# Shaping a minibinder against odorant-binding protein 19a

The target was general odorant-binding protein 19a of Drosophila melanogaster. Its site was a mostly helical surface where methionines and other nonpolar side chains lay among glutamines and charged residues.

Target sequence: GVTEEQMWSAGKLMRDVCLPKYPKVSVEVADNIRNGDIPNSKDTNCYINCILEMMQAIKKGKFQLESTLKQMDIMLPDSYKDEYRKGINLCKDSTVGLKNAPNCDPAHALLSCLKNNIKVFVFP

Starting binder, 77 residues: SEEEIIEEGKRLLYDYLKEEGVDEEDIEEQLAVFEVVFKKYSELTGLPPEFVKQFLMNVFEASGLTPEELLKIIEKQ

Predicted starting complex, target first:
């Protein structure tokens, strides 16, 4: 697994690509999301969706369970992996029924579920 | 090998840029920058080369950014 510094470096690119695409999402709001304060608005949800799509965790509003598990094994320090694997599995159905929902609702549902089920929450 | 993975990444990027209508000379320039981006991101993150290849292709396709534009983002900190 990677170090914590490497983990955050990997996430920084995703944030730096996605944040400019959503000008109504301020740096302060993005920092709040990183810390687990996850609002429910179109702009913030779609910002989150941009990052989750780059991680291949969501595709066309559908949670990609196997891809997510594989990538977390690669992108996380070893000490984070067991808790994340459990939390990800607890959230496997979080986007069910939301595939065609507007406002990037699947991204909000998935990240909110992960935040509630993972003690050491990390997001770029 | 990392070199083989980089060359596959260049092939994928070439095909993508050609479909987008980019002139051959401009494509070759972007392929050279892709290798720079690949090496910088790999160094910063410690991620496996195959993962870096697929991730960078996802970024280009999803964002519409060129390797040159992505390099500027990486270097801005």
């Amino acid at each position: 697994g990677v170090t914590e510094e490497q983990m955050w470096s990997a996430g920084k690119l995703m944030r730096d690509v996605c944040l400019p695409k959503y000008p109504k999402v301020s740096v302060e709001v993005a920092d709040n999301i990183r810390n687990g304060d996850i609002p429910n608005s179109k702009d913030t949800n779609c910002y989150i969706n941009c990052i989750l799509e780059m991680m291949q965790a969501i595709k066309k509003g559908k949670f990609q369970l196997e891809s997510t598990l594989k990538q977390m094994d690669i992108m996380l320090p070893d000490s984070y992996k067991d808790e994340y694997r459990k939390g990800i599995n607890l959230c496997k159905d979080s986007t069910v029924g939301l595939k065609n929902a507007p406002n990037c609702d699947p991204a909000h549902a998935l990240l909110s579920c992960l935040k509630n089920n993972i003690k050491v929450f990390v997001f770029p | 090998s990392e070199e083989e993975i980089i060359e596959e990444g260049k092939r994928l990027l070439y095909d993508y840029l050609k479909e987008e209508g980019v002139d051959e000379e401009d494509i070759e320039e972007q392929l050279a920058v892709f290798e720079v981006v690949f090496k910088k991101y790999s160094e910063l993150t410690g991620l496996p080369p195959e993962f870096v290849k697929q991730f960078l292709m996802n970024v280009f396709e999803a964002s519409g950014l060129t390797p040159e534009e992505l390099l500027k983002i990486i270097e801005k900190q």

Initially, the binder's third helix laid Phe51 against target Gln71, Ile74 and Met75, and Phe55 against target Leu13, Met14 and Met54. Its second and fourth helices and connecting loops supplied further contacts.

Each variant introduced several swaps into the working design, the best binder up to that point. All structures and effects on binding were computed, and none was tested by experiment.

## 1. Positions 44, 46 and 58

Alanine in place of Leu44, histidine in place of Gly46 and leucine in place of Asn58 were computed to be roughly neutral. Leu58 rested on target Gln56 as asparagine had. The His46 backbone gained a hydrogen bond to target Gln6, but the second helix lost contacts with target Ala10. The starting sequence remained the working design.

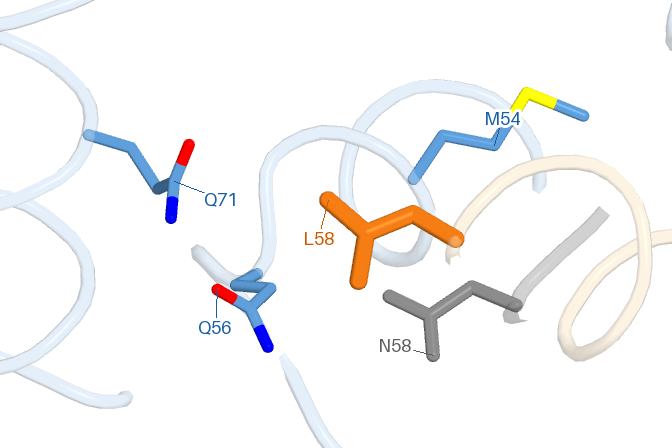
Leucine (orange) in place of binder Asn58 (gray), with target Met54, Gln56 and Gln71 (blue). In every panel, a dashed line is a polar contact in that particular model; the text counts only contacts that most of the models share.

## 2. Positions 55, 70 and 77

A variant with valine in place of Phe55, lysine in place of Leu70 and aspartate in place of Gln77 was computed to be unfavorable. The binder shifted, and positions 55 and 70 both left target Leu13, plausibly sacrificing nonpolar burial. Asp77 formed a salt bridge with target Lys12 but approached the similarly charged target Asp16.

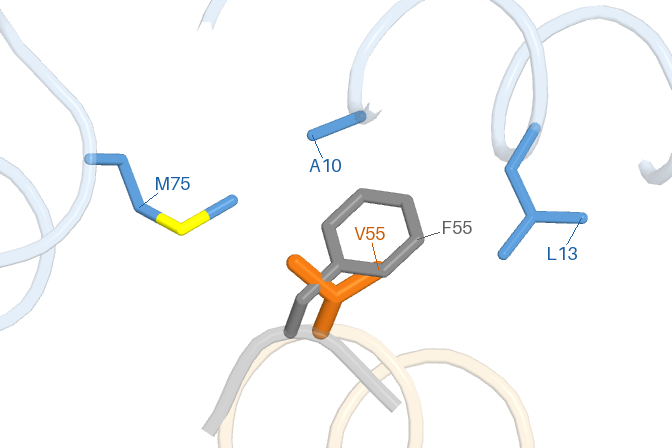
Valine in place of Phe55, with the old binder overlaid on the new pose, near target Ala10, Leu13 and Met75.

## 3. Positions 45, 47, 51 and 73

Histidine in place of Thr45, isoleucine in place of Leu47, serine in place of Phe51 and tyrosine in place of Ile73 were computed to be strongly unfavorable. The binder could no longer be placed reliably. Leu47 and Phe51 had both covered target Ile74 and Met75, so disturbing them together may have contributed.

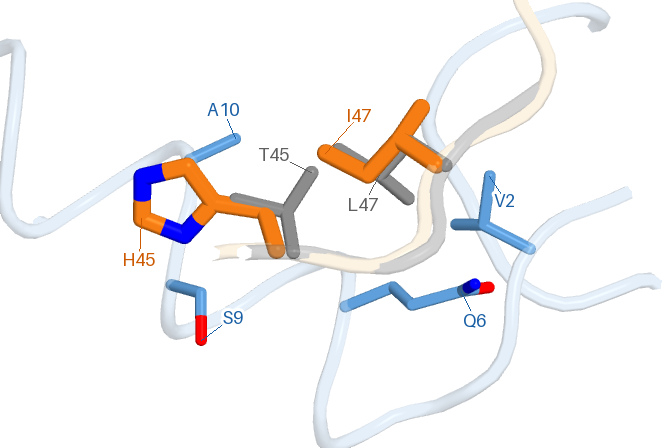
Isoleucine and histidine in place of Leu47 and Thr45, with the old binder overlaid on the new pose, near target Val2, Gln6, Ser9 and Ala10.

## 4. Positions 12, 45 and 73

Next came tyrosine in place of Leu12 and valine in place of both Thr45 and Ile73, a combination computed to be unfavorable. Val45 kept only target Ala10 of threonine's two partners, while Val73 stayed against target Asp16. The unchanged Leu47 withdrew from target Ile74 and Met75, a possible cost.

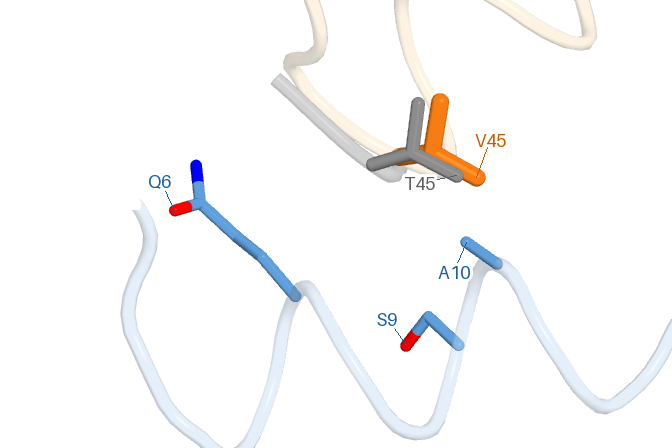
Valine in place of Thr45, with target Gln6, Ser9 and Ala10.

## 5. Positions 45, 47, 51 and 73 revisited

Tryptophan in place of Thr45, tyrosine in place of Leu47, asparagine in place of Phe51 and lysine in place of Ile73 were computed to be probably unfavorable. Trp45 additionally reached target Leu13, and Tyr47 target Val2. However, Asn51 retained only target Ile74, and Lys73 merely grazed target Asp16 despite their opposite charges.

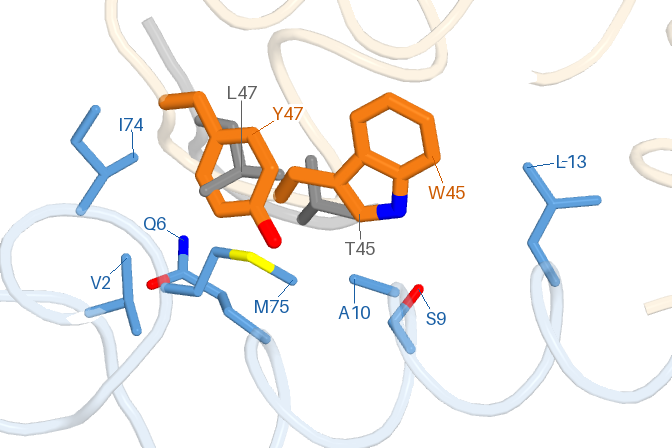
Tryptophan and tyrosine in place of Thr45 and Leu47, with target Val2, Leu13, Ile74 and Met75.

## 6. Positions 54 and 55

Two third-helix swaps, asparagine in place of Gln54 and leucine in place of Phe55, were computed to be strongly favorable. Glutamine had only brushed target Gln56, whereas the shorter Asn54 hydrogen-bonded to target Gln71 and lay against target Ile74. Leu55 fitted against target Ala10, Leu13 and Met14, and the Gly46 backbone bonded to target Gln6. The smaller pair may have let the helix seat better. This variant became the working design.

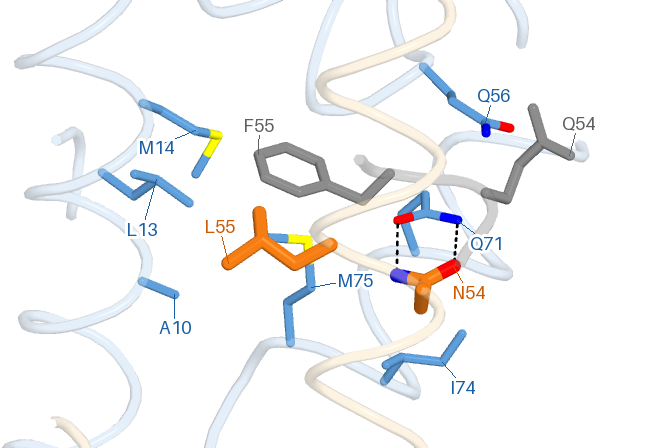
Leucine and asparagine in place of Phe55 and Gln54, with target Ala10, Leu13, Met14, Gln71 and Ile74.

## 7. Positions 46, 47 and 63

With methionine in place of Gly46, histidine in place of Leu47 and tyrosine in place of Ser63, the result was computed to be strongly unfavorable. No dependable pose emerged. The loop that had met target Gln6 may have needed glycine's flexibility, or tyrosine may have crowded the surface that Ser63 had skimmed.

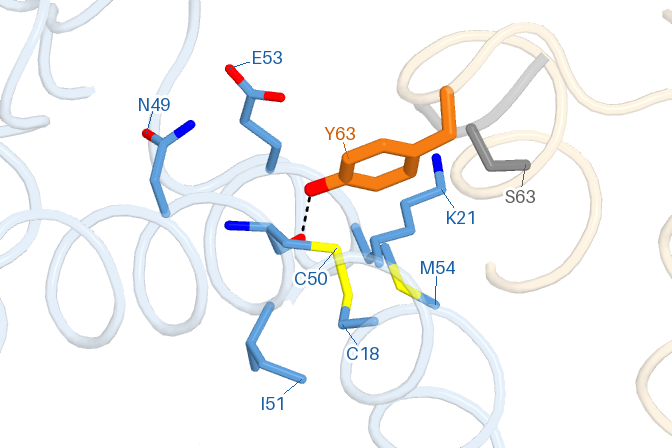
Tyrosine in place of Ser63, with target Lys21, Glu53 and Met54.

## 8. Positions 2, 11 and 54

Methionine in place of Glu2, glutamate in place of Arg11 and glutamine in place of Asn54 were computed to be unfavorable. Of these positions, only 54 engaged the target. Glutamine still touched target Gln71 but lost the hydrogen bond and the contact with target Ile74, suggesting that one extra methylene misplaced the amide.

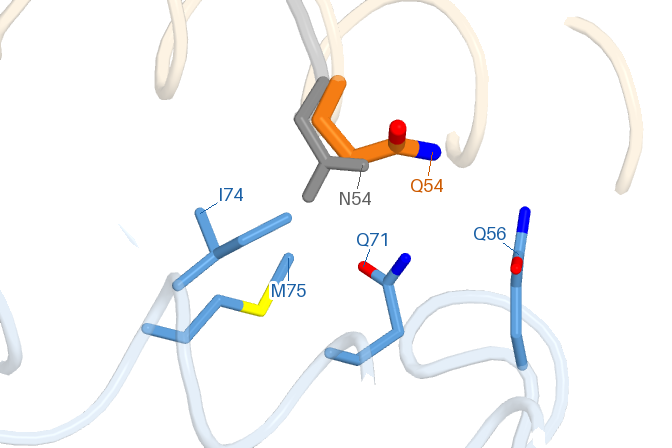
Glutamine in place of Asn54, with target Gln71 and Ile74.

## 9. Positions 54, 63 and 77

This variant carried serine in place of Asn54, isoleucine in place of Ser63 and aspartate in place of Gln77, and was computed to be strongly unfavorable. In a shifted pose, Ser54 bonded to target Gln56 instead of Gln71, and the loop lost contacts with target Gln6. Asp77 again met both target Lys12 and the like charge of target Asp16. New packing by Ile63 apparently could not compensate.

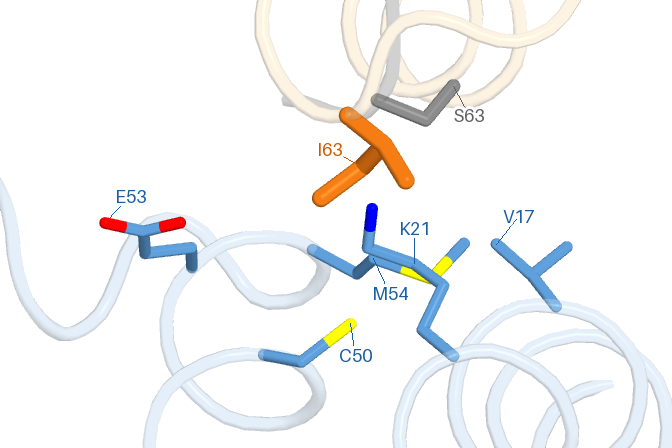
Isoleucine in place of Ser63, with target Val17, Lys21 and Met54.

## 10. Positions 29, 47 and 51

Lysine in place of Glu29, methionine in place of Leu47 and threonine in place of Phe51 were computed to be slightly favorable. Thr51 gave up target Ala10 but kept target Val2, Ile74 and Met75, suggesting that this patch needed no aromatic ring. Met47 touched target Gln6 as leucine had, and Lys29 lay outside the interface. All three were carried forward.

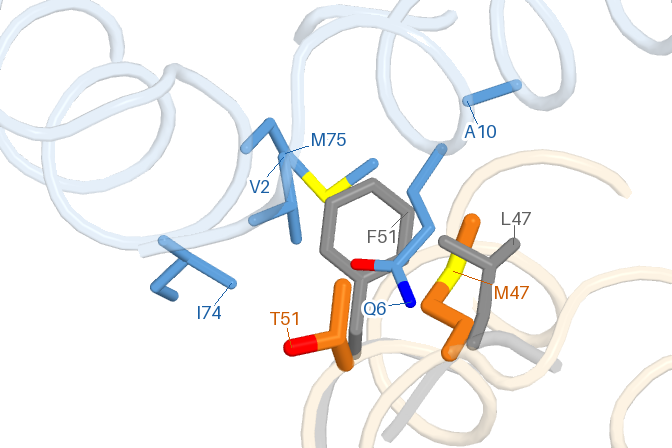
Threonine and methionine in place of Phe51 and Leu47, with target Val2, Gln6, Ile74 and Met75.

## 11. Positions 45, 47, 62 and 77

Leucine in place of both Thr45 and Met47, arginine in place of Ala62 and asparagine in place of Gln77 were computed to be strongly unfavorable. Arg62 reached target Glu53 but brought positive charge near target Lys59. Asn77 lacked glutamine's hydrogen bonds to target Lys12 and Asp16, and Thr51 left target Val2 and Met75. Repulsion and lost contacts may both have mattered.

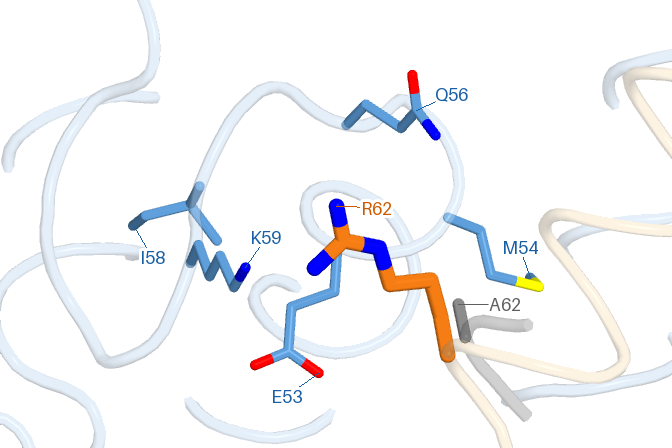
Arginine in place of Ala62, with target Glu53, Met54 and Lys59.

## 12. Positions 51, 54, 56 and 72

The swaps were glutamine in place of Thr51, histidine in place of Asn54, phenylalanine in place of Leu56 and glutamate in place of Lys72. Together they were computed to be unfavorable. Gln51 added hydrogen bonds to the target backbone, and His54 kept the bond to target Gln71. Losses elsewhere perhaps outweighed these, as Leu55 left target Met75 and Asn58 lost its bond to the backbone of target Met54.

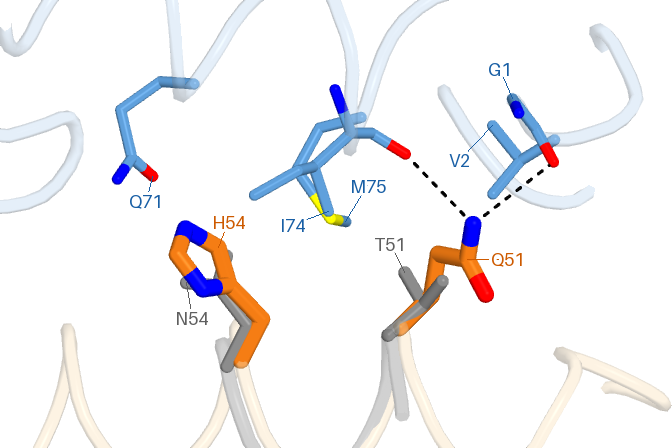
Glutamine and histidine in place of Thr51 and Asn54, with target Gly1, Gln71, Ile74 and Met75.

## 13. Positions 12 and 65

Glutamate in place of Leu12 and isoleucine in place of Leu65 were computed to be about neutral. Position 12 made no lasting target contact, and the two isomers at loop position 65 both leaned on target Val17. Neither swap was kept.

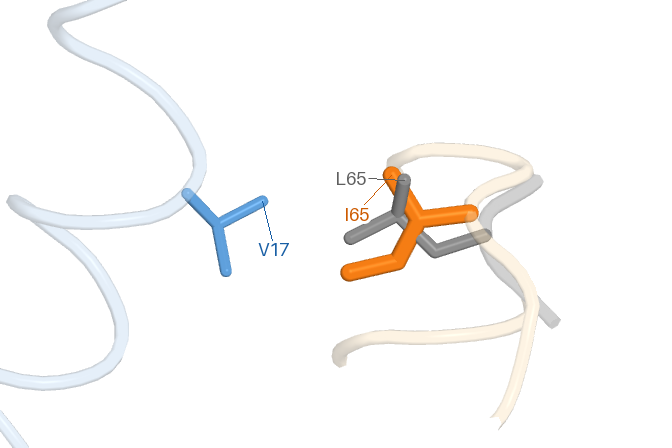
Isoleucine in place of Leu65, with target Val17.

## 14. Positions 49 and 65

Paired with histidine in place of Pro49, isoleucine in place of Leu65 was computed to make little difference. His49 stayed off the target, as proline had, and Ile65 preserved the contact with target Val17. The working design was unchanged.

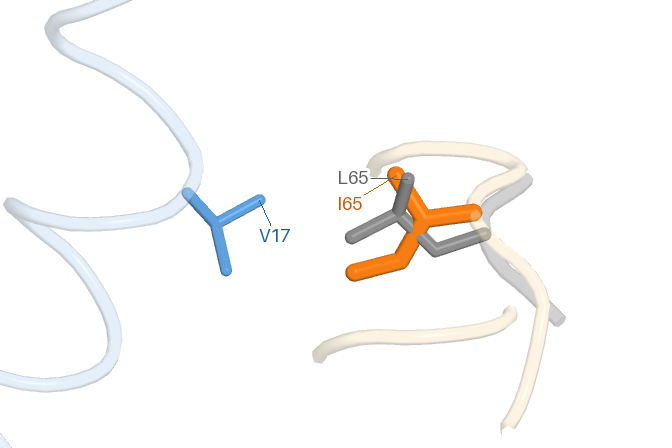
Isoleucine in place of Leu65, beside target Val17.

## 15. Positions 33, 37, 52 and 65

Threonine in place of Val33, alanine in place of Val37 and isoleucine in place of both Val52 and Leu65 were computed to be slightly favorable. Only Ile65 touched the target, again at Val17, while the unchanged Leu55 gained target Met14. Since Ile65 had appeared in two neutral variants, the other swaps may have helped indirectly, although the contacts did not show how. All four entered the working design.

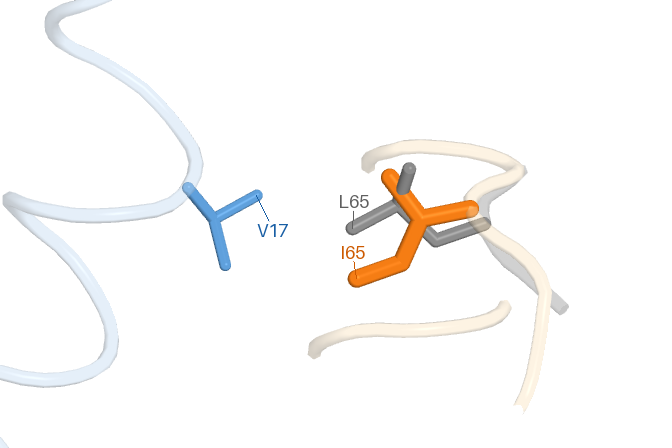
Target Val17, with isoleucine in place of binder Leu65.

## 16. Positions 43, 54 and 55

Alanine in place of Glu43, histidine in place of Asn54 and phenylalanine in place of Leu55 were computed to be unfavorable. Ala43 lay outside the interface, and Phe55 had the same partners as leucine. Likelier costs were the lost hydrogen bonds from position 54 to target Gln71 and from Asn58 to the backbone of target Met54.

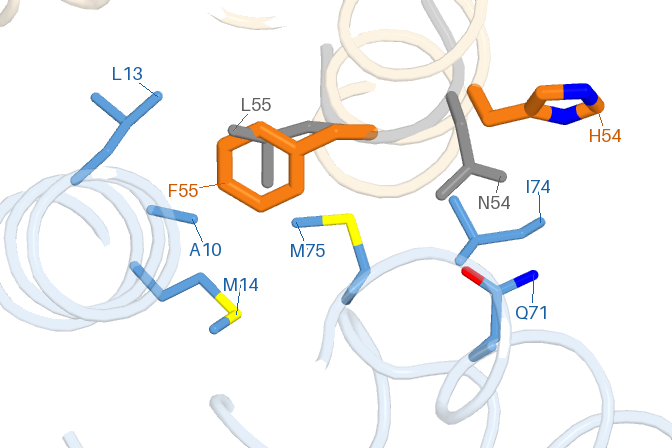
Phenylalanine and histidine in place of Leu55 and Asn54, with target Leu13, Met14, Gln71 and Ile74.

## 17. Positions 47, 54, 65 and 73

A variant combining leucine in place of both Met47 and Ile65, histidine in place of Asn54 and valine in place of Ile73 was computed to be unfavorable. The leucines kept their predecessors' partners. His54 made no bond to target Gln71, and the shorter Val73 no longer reached target Val17, either of which could have contributed.

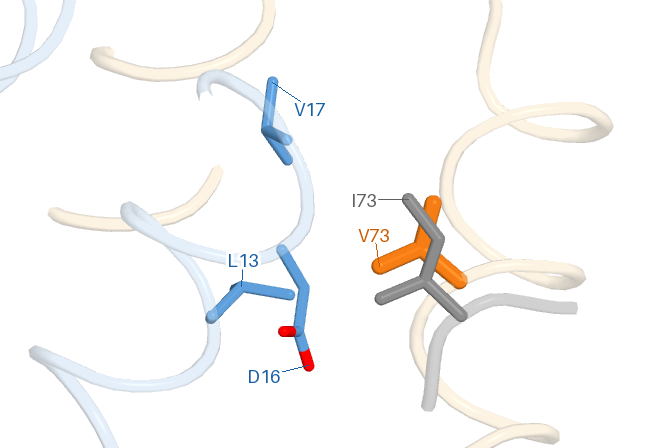
Valine in place of Ile73, with target Leu13, Asp16 and Val17.

## 18. Positions 54 and 77

Tyrosine in place of Asn54 and asparagine in place of Gln77 were computed to be slightly unfavorable. Tyr54 stayed on target Ile74 without bonding to target Gln71. Asn77 kept a hydrogen bond to target Asp16 and added one to target Lys12, perhaps softening the loss.

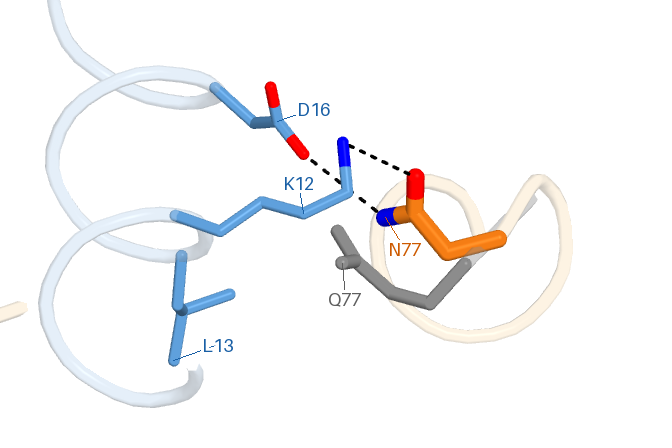
Asparagine in place of Gln77, with target Lys12, Leu13 and Asp16.

## What the target wanted

The best design was variant 15, which included the swaps of variants 6 and 10. Relative to the start, it was computed to be strongly favorable, with a confidently predicted interface.

Final sequence: SEEEIIEEGKRLLYDYLKEEGVDEEDIEKQLATFEVAFKKYSELTGMPPETIKNLLMNVFEASGITPEELLKIIEKQ

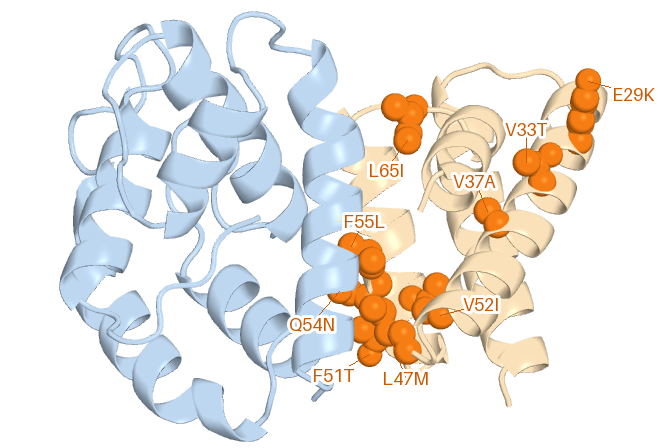
The final complex, with the target pale blue, the binder pale orange and side chains differing from the start as orange spheres.

The predictions favored modestly sized side chains on the binder's third helix. Asn54 offered a short amide to target Gln71, Leu55 an aliphatic surface to target Ala10, Leu13, Met14 and Met75, and Thr51 a compact contact with target Val2, Ile74 and Met75. Asn58 added hydrogen bonds to target Gln56, Gln71 and the Met54 backbone. Every variant replacing Asn54 fared worse, though each included other swaps.

Around this center, the favored design used Tyr41 to hydrogen-bond to the target backbone, and the backbone of Thr45 and Gly46 to engage target Gln6. Aliphatic residues at 59, 65, 70 and 73 covered the patch formed by target Leu13 and Val17, while neutral Gln77 bonded to target Asp16.

The predictions disfavored variants with bulky residues at 45, 62 or 63, valine or phenylalanine in place of Leu55, or like charges near target Asp16 or Lys59. Because swaps came in groups, these cautions apply most firmly to the combinations tried.